The target is a YlbF family regulator from Bacillus.

Target sequence: MKALLEQGPALETIIRGSREYQLLRKLAAEINADPAARQLIEDFRSIHHLLQEKQIRGENLSPADIQKLQVLESGLMQNPKTASYLQAEEQIFQAIQELNMMLARPMDEIYSGV

Starting nanobody: EVQLVESGGGLVQPGGSLRLSCAASGFIFLLASMSWVRQAPGKGLEWIGRISFLSISSYNPSLKSLVTISRDNSKNTLYLQMNSLRAEDTATYYCAKDADDSGLSGLLGGIDYWGQGTTVTVSS

Co-folded model of the target and the binder:
């Protein structure tokens, strides 16, 4: 397994040099300099965290909580800075998830093969 | 209890189209990111694509021109539209719930739950 872990720094370098990562850094700085965009992200993270905690505890979500989440989701997608950030973030997530599935294939073959 | 039930599989001719559905229950669908995964006979799992809880979609680049993922949060249903199907698209197609997605620079935790799959056969 040591040889596998030794490949990690090369993968990290590729991510840091990617157009998507550089765009994320630029958009993060622009969002942090924009109080309205920052507030949108802070409010969304707060309600999303609250609702996930309620789900873990088995609590019902109130209609008001759901409506607040939906309003904030719409705001994130209507603000050009936060919308662009979310699109770039998703492209990186896509690549990481695909890599994770490739790396898991040897184990998945054992589990599927009985 | 989480349940994912795929439907809409079957036999289709090459060049045809097919829409798969996944009925979800046992979790709060609007908070979840969802994936489609397939497995061709004798092959390993292949990730098709994902749709976040914000309805932002991403796709395996090799499949991007053939597939569209959508969700209907009011029906707790995930969809996979497939077009221009080829014999190599013959597989069992699985609906999947992704692990917690912290979003906005969060870490991906992989897939938590899988459906039983629906079989698609592309044959003349």

No binder here has been made or tested; structures and binding effects alike are predictions.

## Round 1: I28P, D101Y

The binder, numbered sequentially along its chain, takes I28P in CDR1 and D101Y in CDR3. The starting design cannot be placed reliably on the target, so the old contacts are unknown. The variant underperforms it in silico and also lacks a dependable pose, leaving the result unexplained.

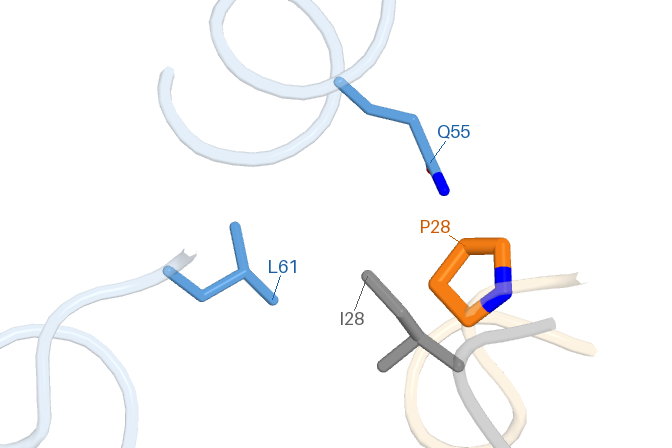
I28P is shown with target Q55 and L61, with the old side chain gray, the new one orange and target residues blue. Dashes in these pictures mark polar contacts in a single prediction; the text follows the consensus of the predictions, so the two can differ.

## Round 2: R50N, Y59N, D100Y

R50N and Y59N in CDR2 join D100Y in CDR3, again with no known contacts. This set comes out behind the starting design in the prediction. Its placement is too uncertain to suggest why.

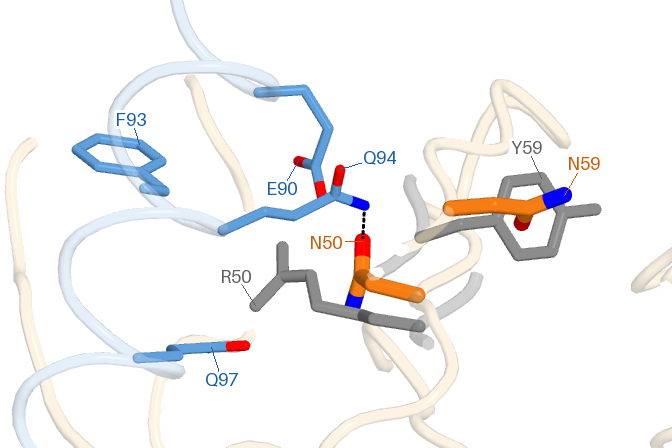
R50N and Y59N are shown with target E90, F93, Q94 and Q97.

## Round 3: I28F, L104I

The starting design receives I28F in CDR1 and L104I in CDR3. The pair is predicted to bind more tightly and is carried forward.

A defined pose emerges. Binder F28 rests against target Q55, N60 and L61, with a backbone hydrogen bond to Q55. Binder I104 nestles among target I41, F44 and L86, with a backbone hydrogen bond to Y85. Both plausibly serve as hydrophobic anchors, though their contributions cannot be separated.

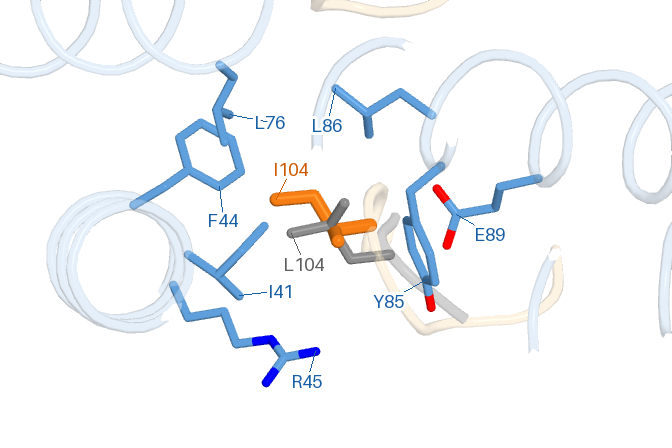
L104I is shown with target I41, F44, Y85 and L86.

## Round 4: F27I, R50K, S105T

F27I and S105T alter light contacts, the first with target Q55 and the second with R45 and E89. R50K replaces an arginine that lies against target E90 and F93 and forms a salt bridge with E90.

The variant falls far behind the best design so far in the prediction and loses its defined pose. Lysine keeps the charge but may miss the reach and flat guanidinium group of arginine; the other mutations could also be responsible.

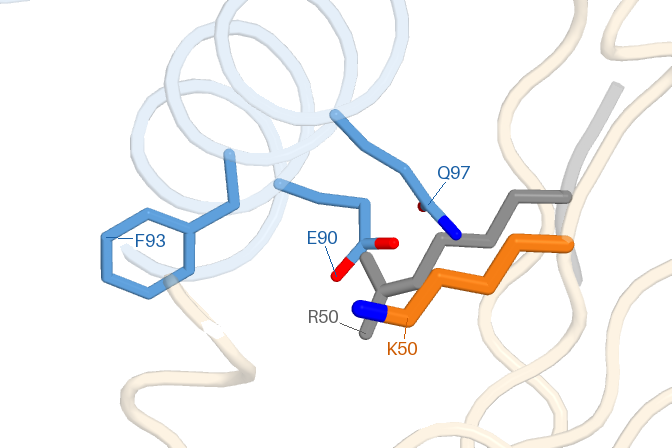
R50K is shown with target E90, F93 and Q97.

## Round 5: F27V, F28P, S105Y

F27V and S105Y change the same lightly engaged positions, while F28P removes the ring beside target Q55, N60 and L61. Predicted binding is weaker. No reliable pose remains, so loss of the aromatic anchor is only one possible cause.

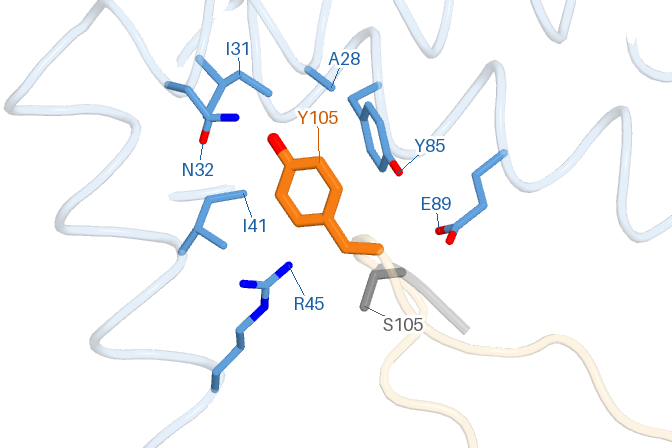
S105Y is shown with target I41, R45, Y85 and E89.

## Round 6: L30I, F53K, L107F

Each CDR takes a mutation: L30I at a contact with target L61, F53K at F44 and H48, and L107F at F93 and I96. Together they outperform the round 3 design in silico and are kept.

Binder I30 now reaches target L69 as well as L61. Binder K53 stays against target F44 and H48 and adds a hydrogen bond to H48, while binder F107 has no stable partner. Lysine's hydrocarbon stem and polar tip may suit that mixed patch, but its effect is not isolated.

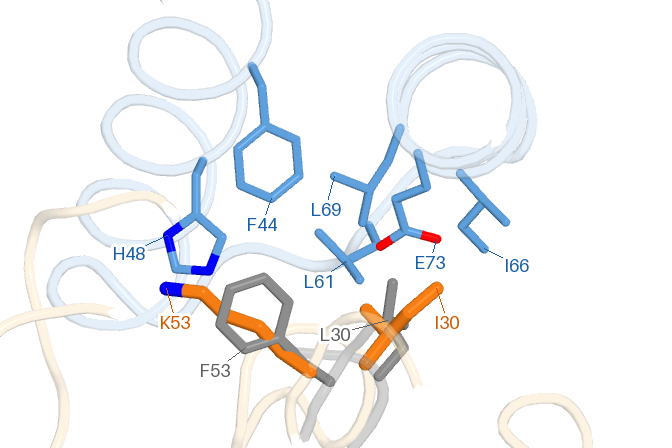
L30I and F53K are shown with target F44, H48, L61 and L69.

## Round 7: F28H, S58Y, L108F

F28H replaces a ring that now touches target K54, Q55, N60 and L61. S58Y replaces a CDR2 serine that hydrogen-bonds to target E90 and touches Q94, and L108F changes a CDR3 contact with target F93 and I96. The combination comes out behind in the prediction.

Binder H28 gains a hydrogen bond to the target's E59 backbone but gives up K54 and N60. Binder Y58 loses the E90 hydrogen bond, and F108 keeps the leucine's partners. Binder W47 and I56 also lose contact with target Q97 and E90, respectively. These losses probably outweigh the new bond.

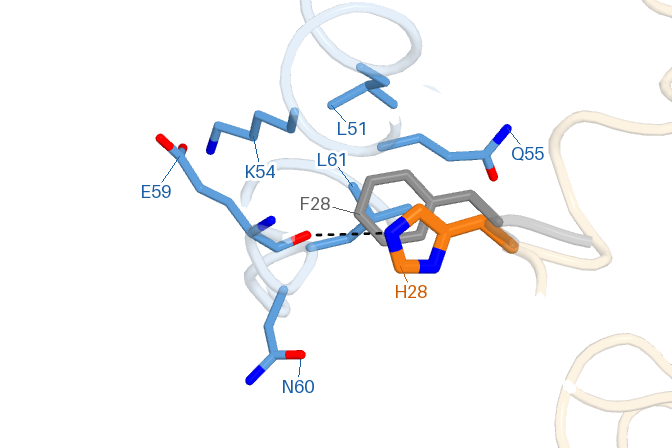
F28H is shown with target K54, Q55, E59, N60 and L61.

## Round 8: F28Y, S58I

F28Y alters the ring against the target's N60–L61 loop, and S58I removes the hydroxyl bonded to target E90. This pair is predicted to bind more weakly.

Like histidine, binder Y28 trades target K54 and N60 for a bond to the E59 backbone. Binder I58 touches target E90 and Q94 without hydrogen bonding, and neighboring Y59 loses its backbone bond to Q94. Either mutation could account for the decline.

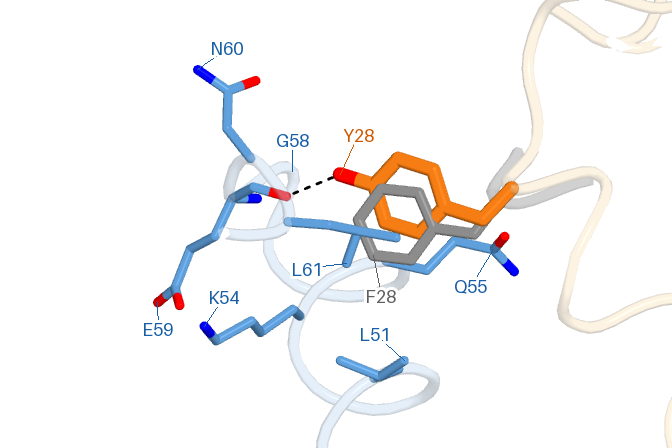
F28Y is shown with target K54, Q55, E59, N60 and L61.

## Round 9: S102I

S102I changes a CDR3 residue with no persistent target contact. The variant comes out about level in the prediction, and serine stays. Isoleucine finds no partner either, which may explain the tie, although binder R50 and I104 gain packing against target E90 and Y85, respectively.

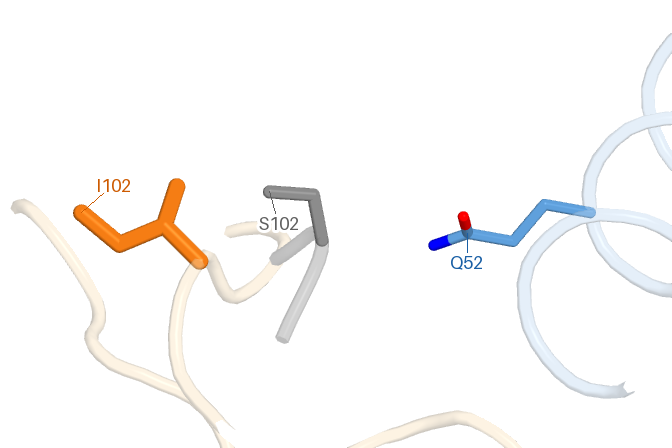
S102I is shown with target Q52.

## Round 10: F28Y, S105L

F28Y returns at the target loop, now with S105L in CDR3, where serine hydrogen-bonds to target E89 through both backbone and side chain and touches F93. The variant underperforms in silico.

Binder Y28 repeats its earlier trade, L105 has no lasting contact, and K53 separates from target F44. Leucine cannot donate a side-chain hydrogen bond to glutamate, a likely cost alongside any from the tyrosine.

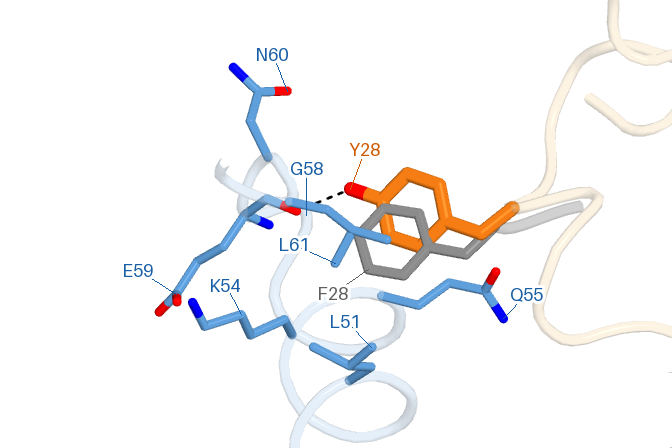
F28Y is shown with target L51, K54, Q55, E59, N60 and L61.

## Round 11: L108S

L108S removes a CDR3 leucine lying against target F93 and I96. The mutation comes out ahead of the round 6 design in the prediction and is carried forward.

Binder S108 makes no stable contact, but adjacent F107 now meets target I96. The smaller residue may give the ring room to settle on this hydrophobic stretch of helix.

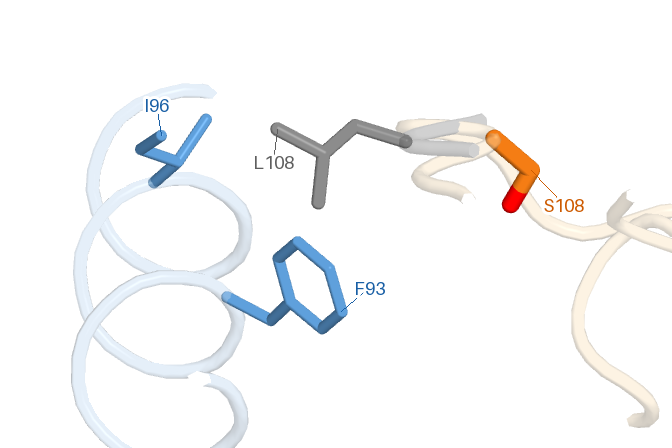
L108S is shown with target F93 and I96.

## Round 12: D101G, I111F

In CDR3, D101G replaces an aspartate with a backbone hydrogen bond to target Q52, and I111F enlarges a residue that grazes target M101. Tighter binding is predicted, and both are kept.

Binder G101 loses the bond, F111 only brushes target Q97 and M101, and binder I104 gains a backbone bond to target E89. Glycine may let the loop adjust, but the contacts offer no clear explanation.

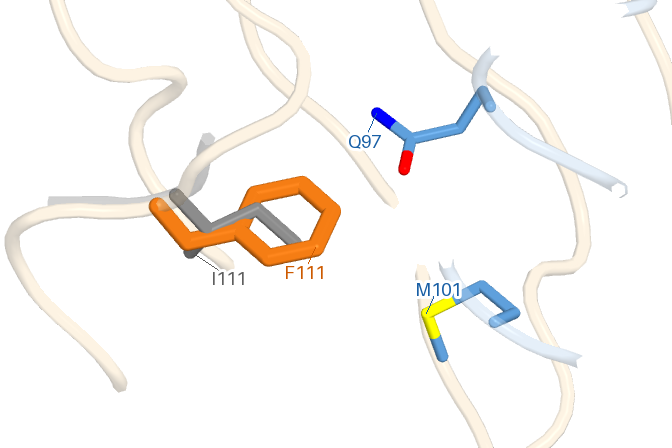
I111F is shown with target Q97 and M101.

## Round 13: D98E

D98E lengthens an acidic CDR3 side chain that has no consistent target partner. It outperforms the best design so far in silico and is retained.

Binder E98 only skims target Q97. Elsewhere, framework L45 gains a backbone bond to target D108 and binder F111 settles against target M101, while binder I104 and S105 lose their backbone bonds to target E89. The benefit seems indirect, perhaps a shift in how the binder sits.

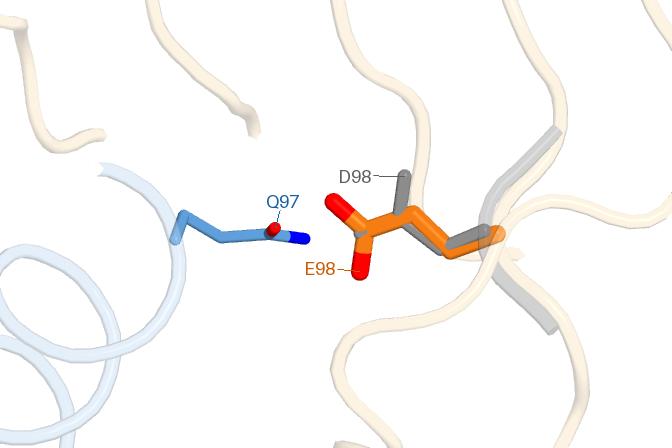
D98E is shown with target Q97.

## Round 14: F28W, L54Y

F28W enlarges the ring now contacting target L51, K54, Q55, N60 and L61. L54Y replaces a CDR2 leucine against target F44, E73 and L86. The pair is predicted to bind much more weakly.

Binder W28 adds target E59 but loses the backbone bond to Q55, and binder Y54 loses target E73. Binder L31 also parts from target H48 and Q52, and binder K53 from target F44. The added bulk may push neighboring residues off the surface.

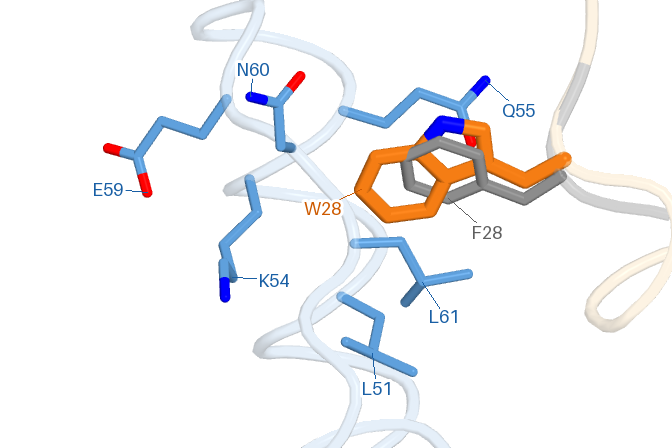
F28W is shown with target L51, K54, Q55, E59, N60 and L61.

## Round 15: S58D

S58D alone replaces the serine that bonds to target E90 and touches Q94. It underperforms by a wide margin in silico.

Binder D58 retains only a glancing contact with Q94. Binder W47, R50 and I56 lose packing against target Q97, E90 and L86, respectively, although CDR3 gains contacts at E89 and E90. Repulsion between the new carboxylate and target E90 is a likely cause.

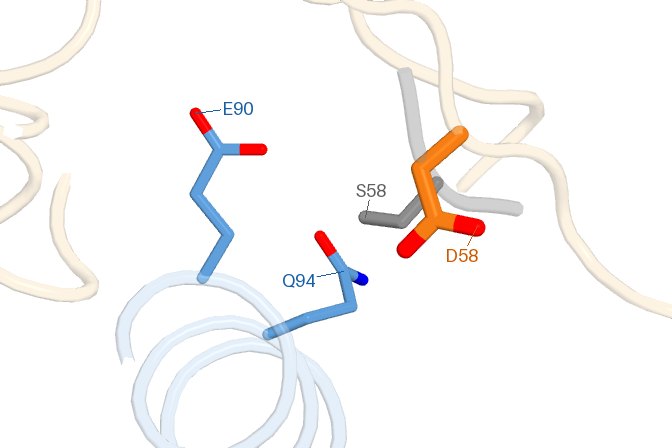
S58D is shown with target E90 and Q94.

## Round 16: S52G, S58R

S52G removes a CDR2 side chain that grazes target E90, while S58R replaces the serine bonded to it. The prediction puts this variant far behind.

Binder R58 forms a salt bridge with target E90 and touches Q87 and Q94, and CDR3 gains the same contacts as in round 15. However, binder G52 has no stable partner, and binder L31, L45 and R50 lose interactions with target H48, D108 and E90, respectively. Arginine may be too large despite its complementary charge, or glycine may loosen the loop.

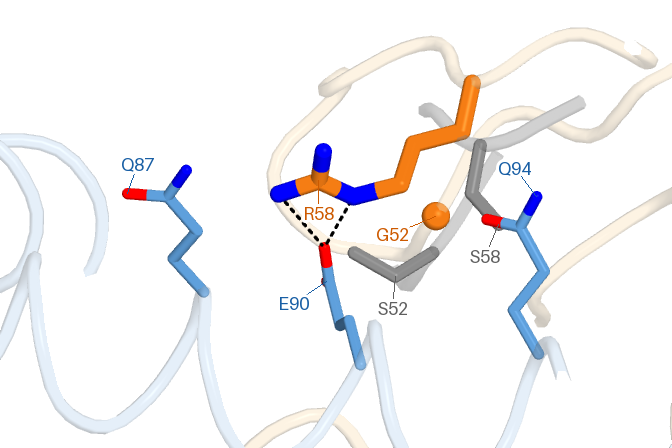
S58R and S52G are shown with target Q87, E90 and Q94.

## Round 17: F28I

F28I restores the starting residue where phenylalanine touches target L51, K54, Q55, N60 and L61. The reversion is predicted to bind more weakly.

Binder I28 keeps the backbone bond to target Q55, but its packing shrinks to Q55 and L61. This single mutation supports a role for the phenyl ring, probably in covering more of the site.

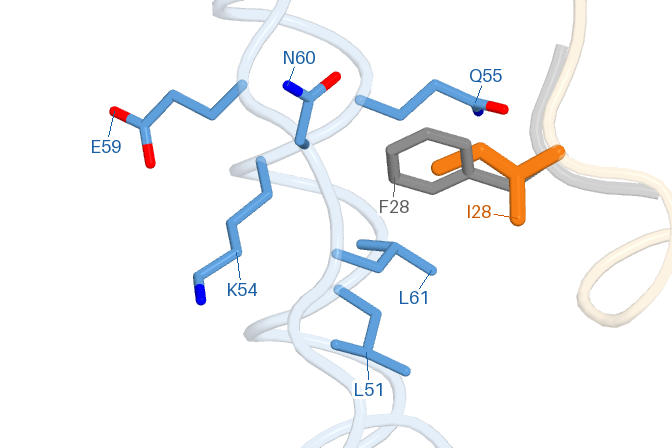
F28I is shown with target L51, K54, Q55, N60 and L61.

## What the predictions favor

The best design overall comes from round 13 and finishes far ahead of the start in the prediction, with a confidently modelled interface. It carries I28F, L30I, F53K, D98E, D101G, L104I, L107F, L108S and I111F.

Final sequence: EVQLVESGGGLVQPGGSLRLSCAASGFFFILASMSWVRQAPGKGLEWIGRISKLSISSYNPSLKSLVTISRDNSKNTLYLQMNSLRAEDTATYYCAKEADGSGISGFSGGFDYWGQGTTVTVSS

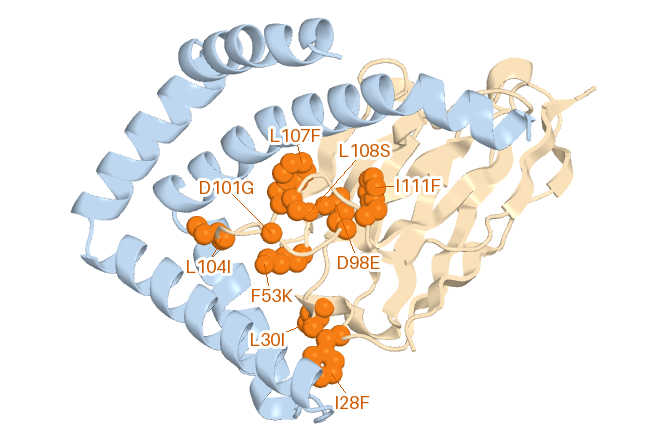
The final complex is shown with the target pale blue, the binder pale orange and side chains that differ from the start as orange spheres.

The predictions favor well-fitted hydrophobic side chains on the binder: F28 where the target's helix meets its N60–L61 loop, I104 and L54 against target F44 and L86, and F107 along target F93 and I96, with a small residue beside it at 108. Binder F111 and framework V37 and W47 cover target M101.

The favored polar contacts center on the target's acidic residues. Binder R50 and S58 supply a positive charge and a small hydroxyl for target E90, and binder S105 supplies a hydroxyl for target E89. Binder K53 adds a hydrogen bond to target H48. Among these positions, only 28, 58 and 108 have evidence from single mutations.

The predictions argue against isoleucine at binder position 28 and strongly against aspartate at 58. More tentatively, since these changes come in combinations, they disfavor polar or larger rings at 28, bulky residues at 58, tyrosine at 54, and replacement of R50 or S105.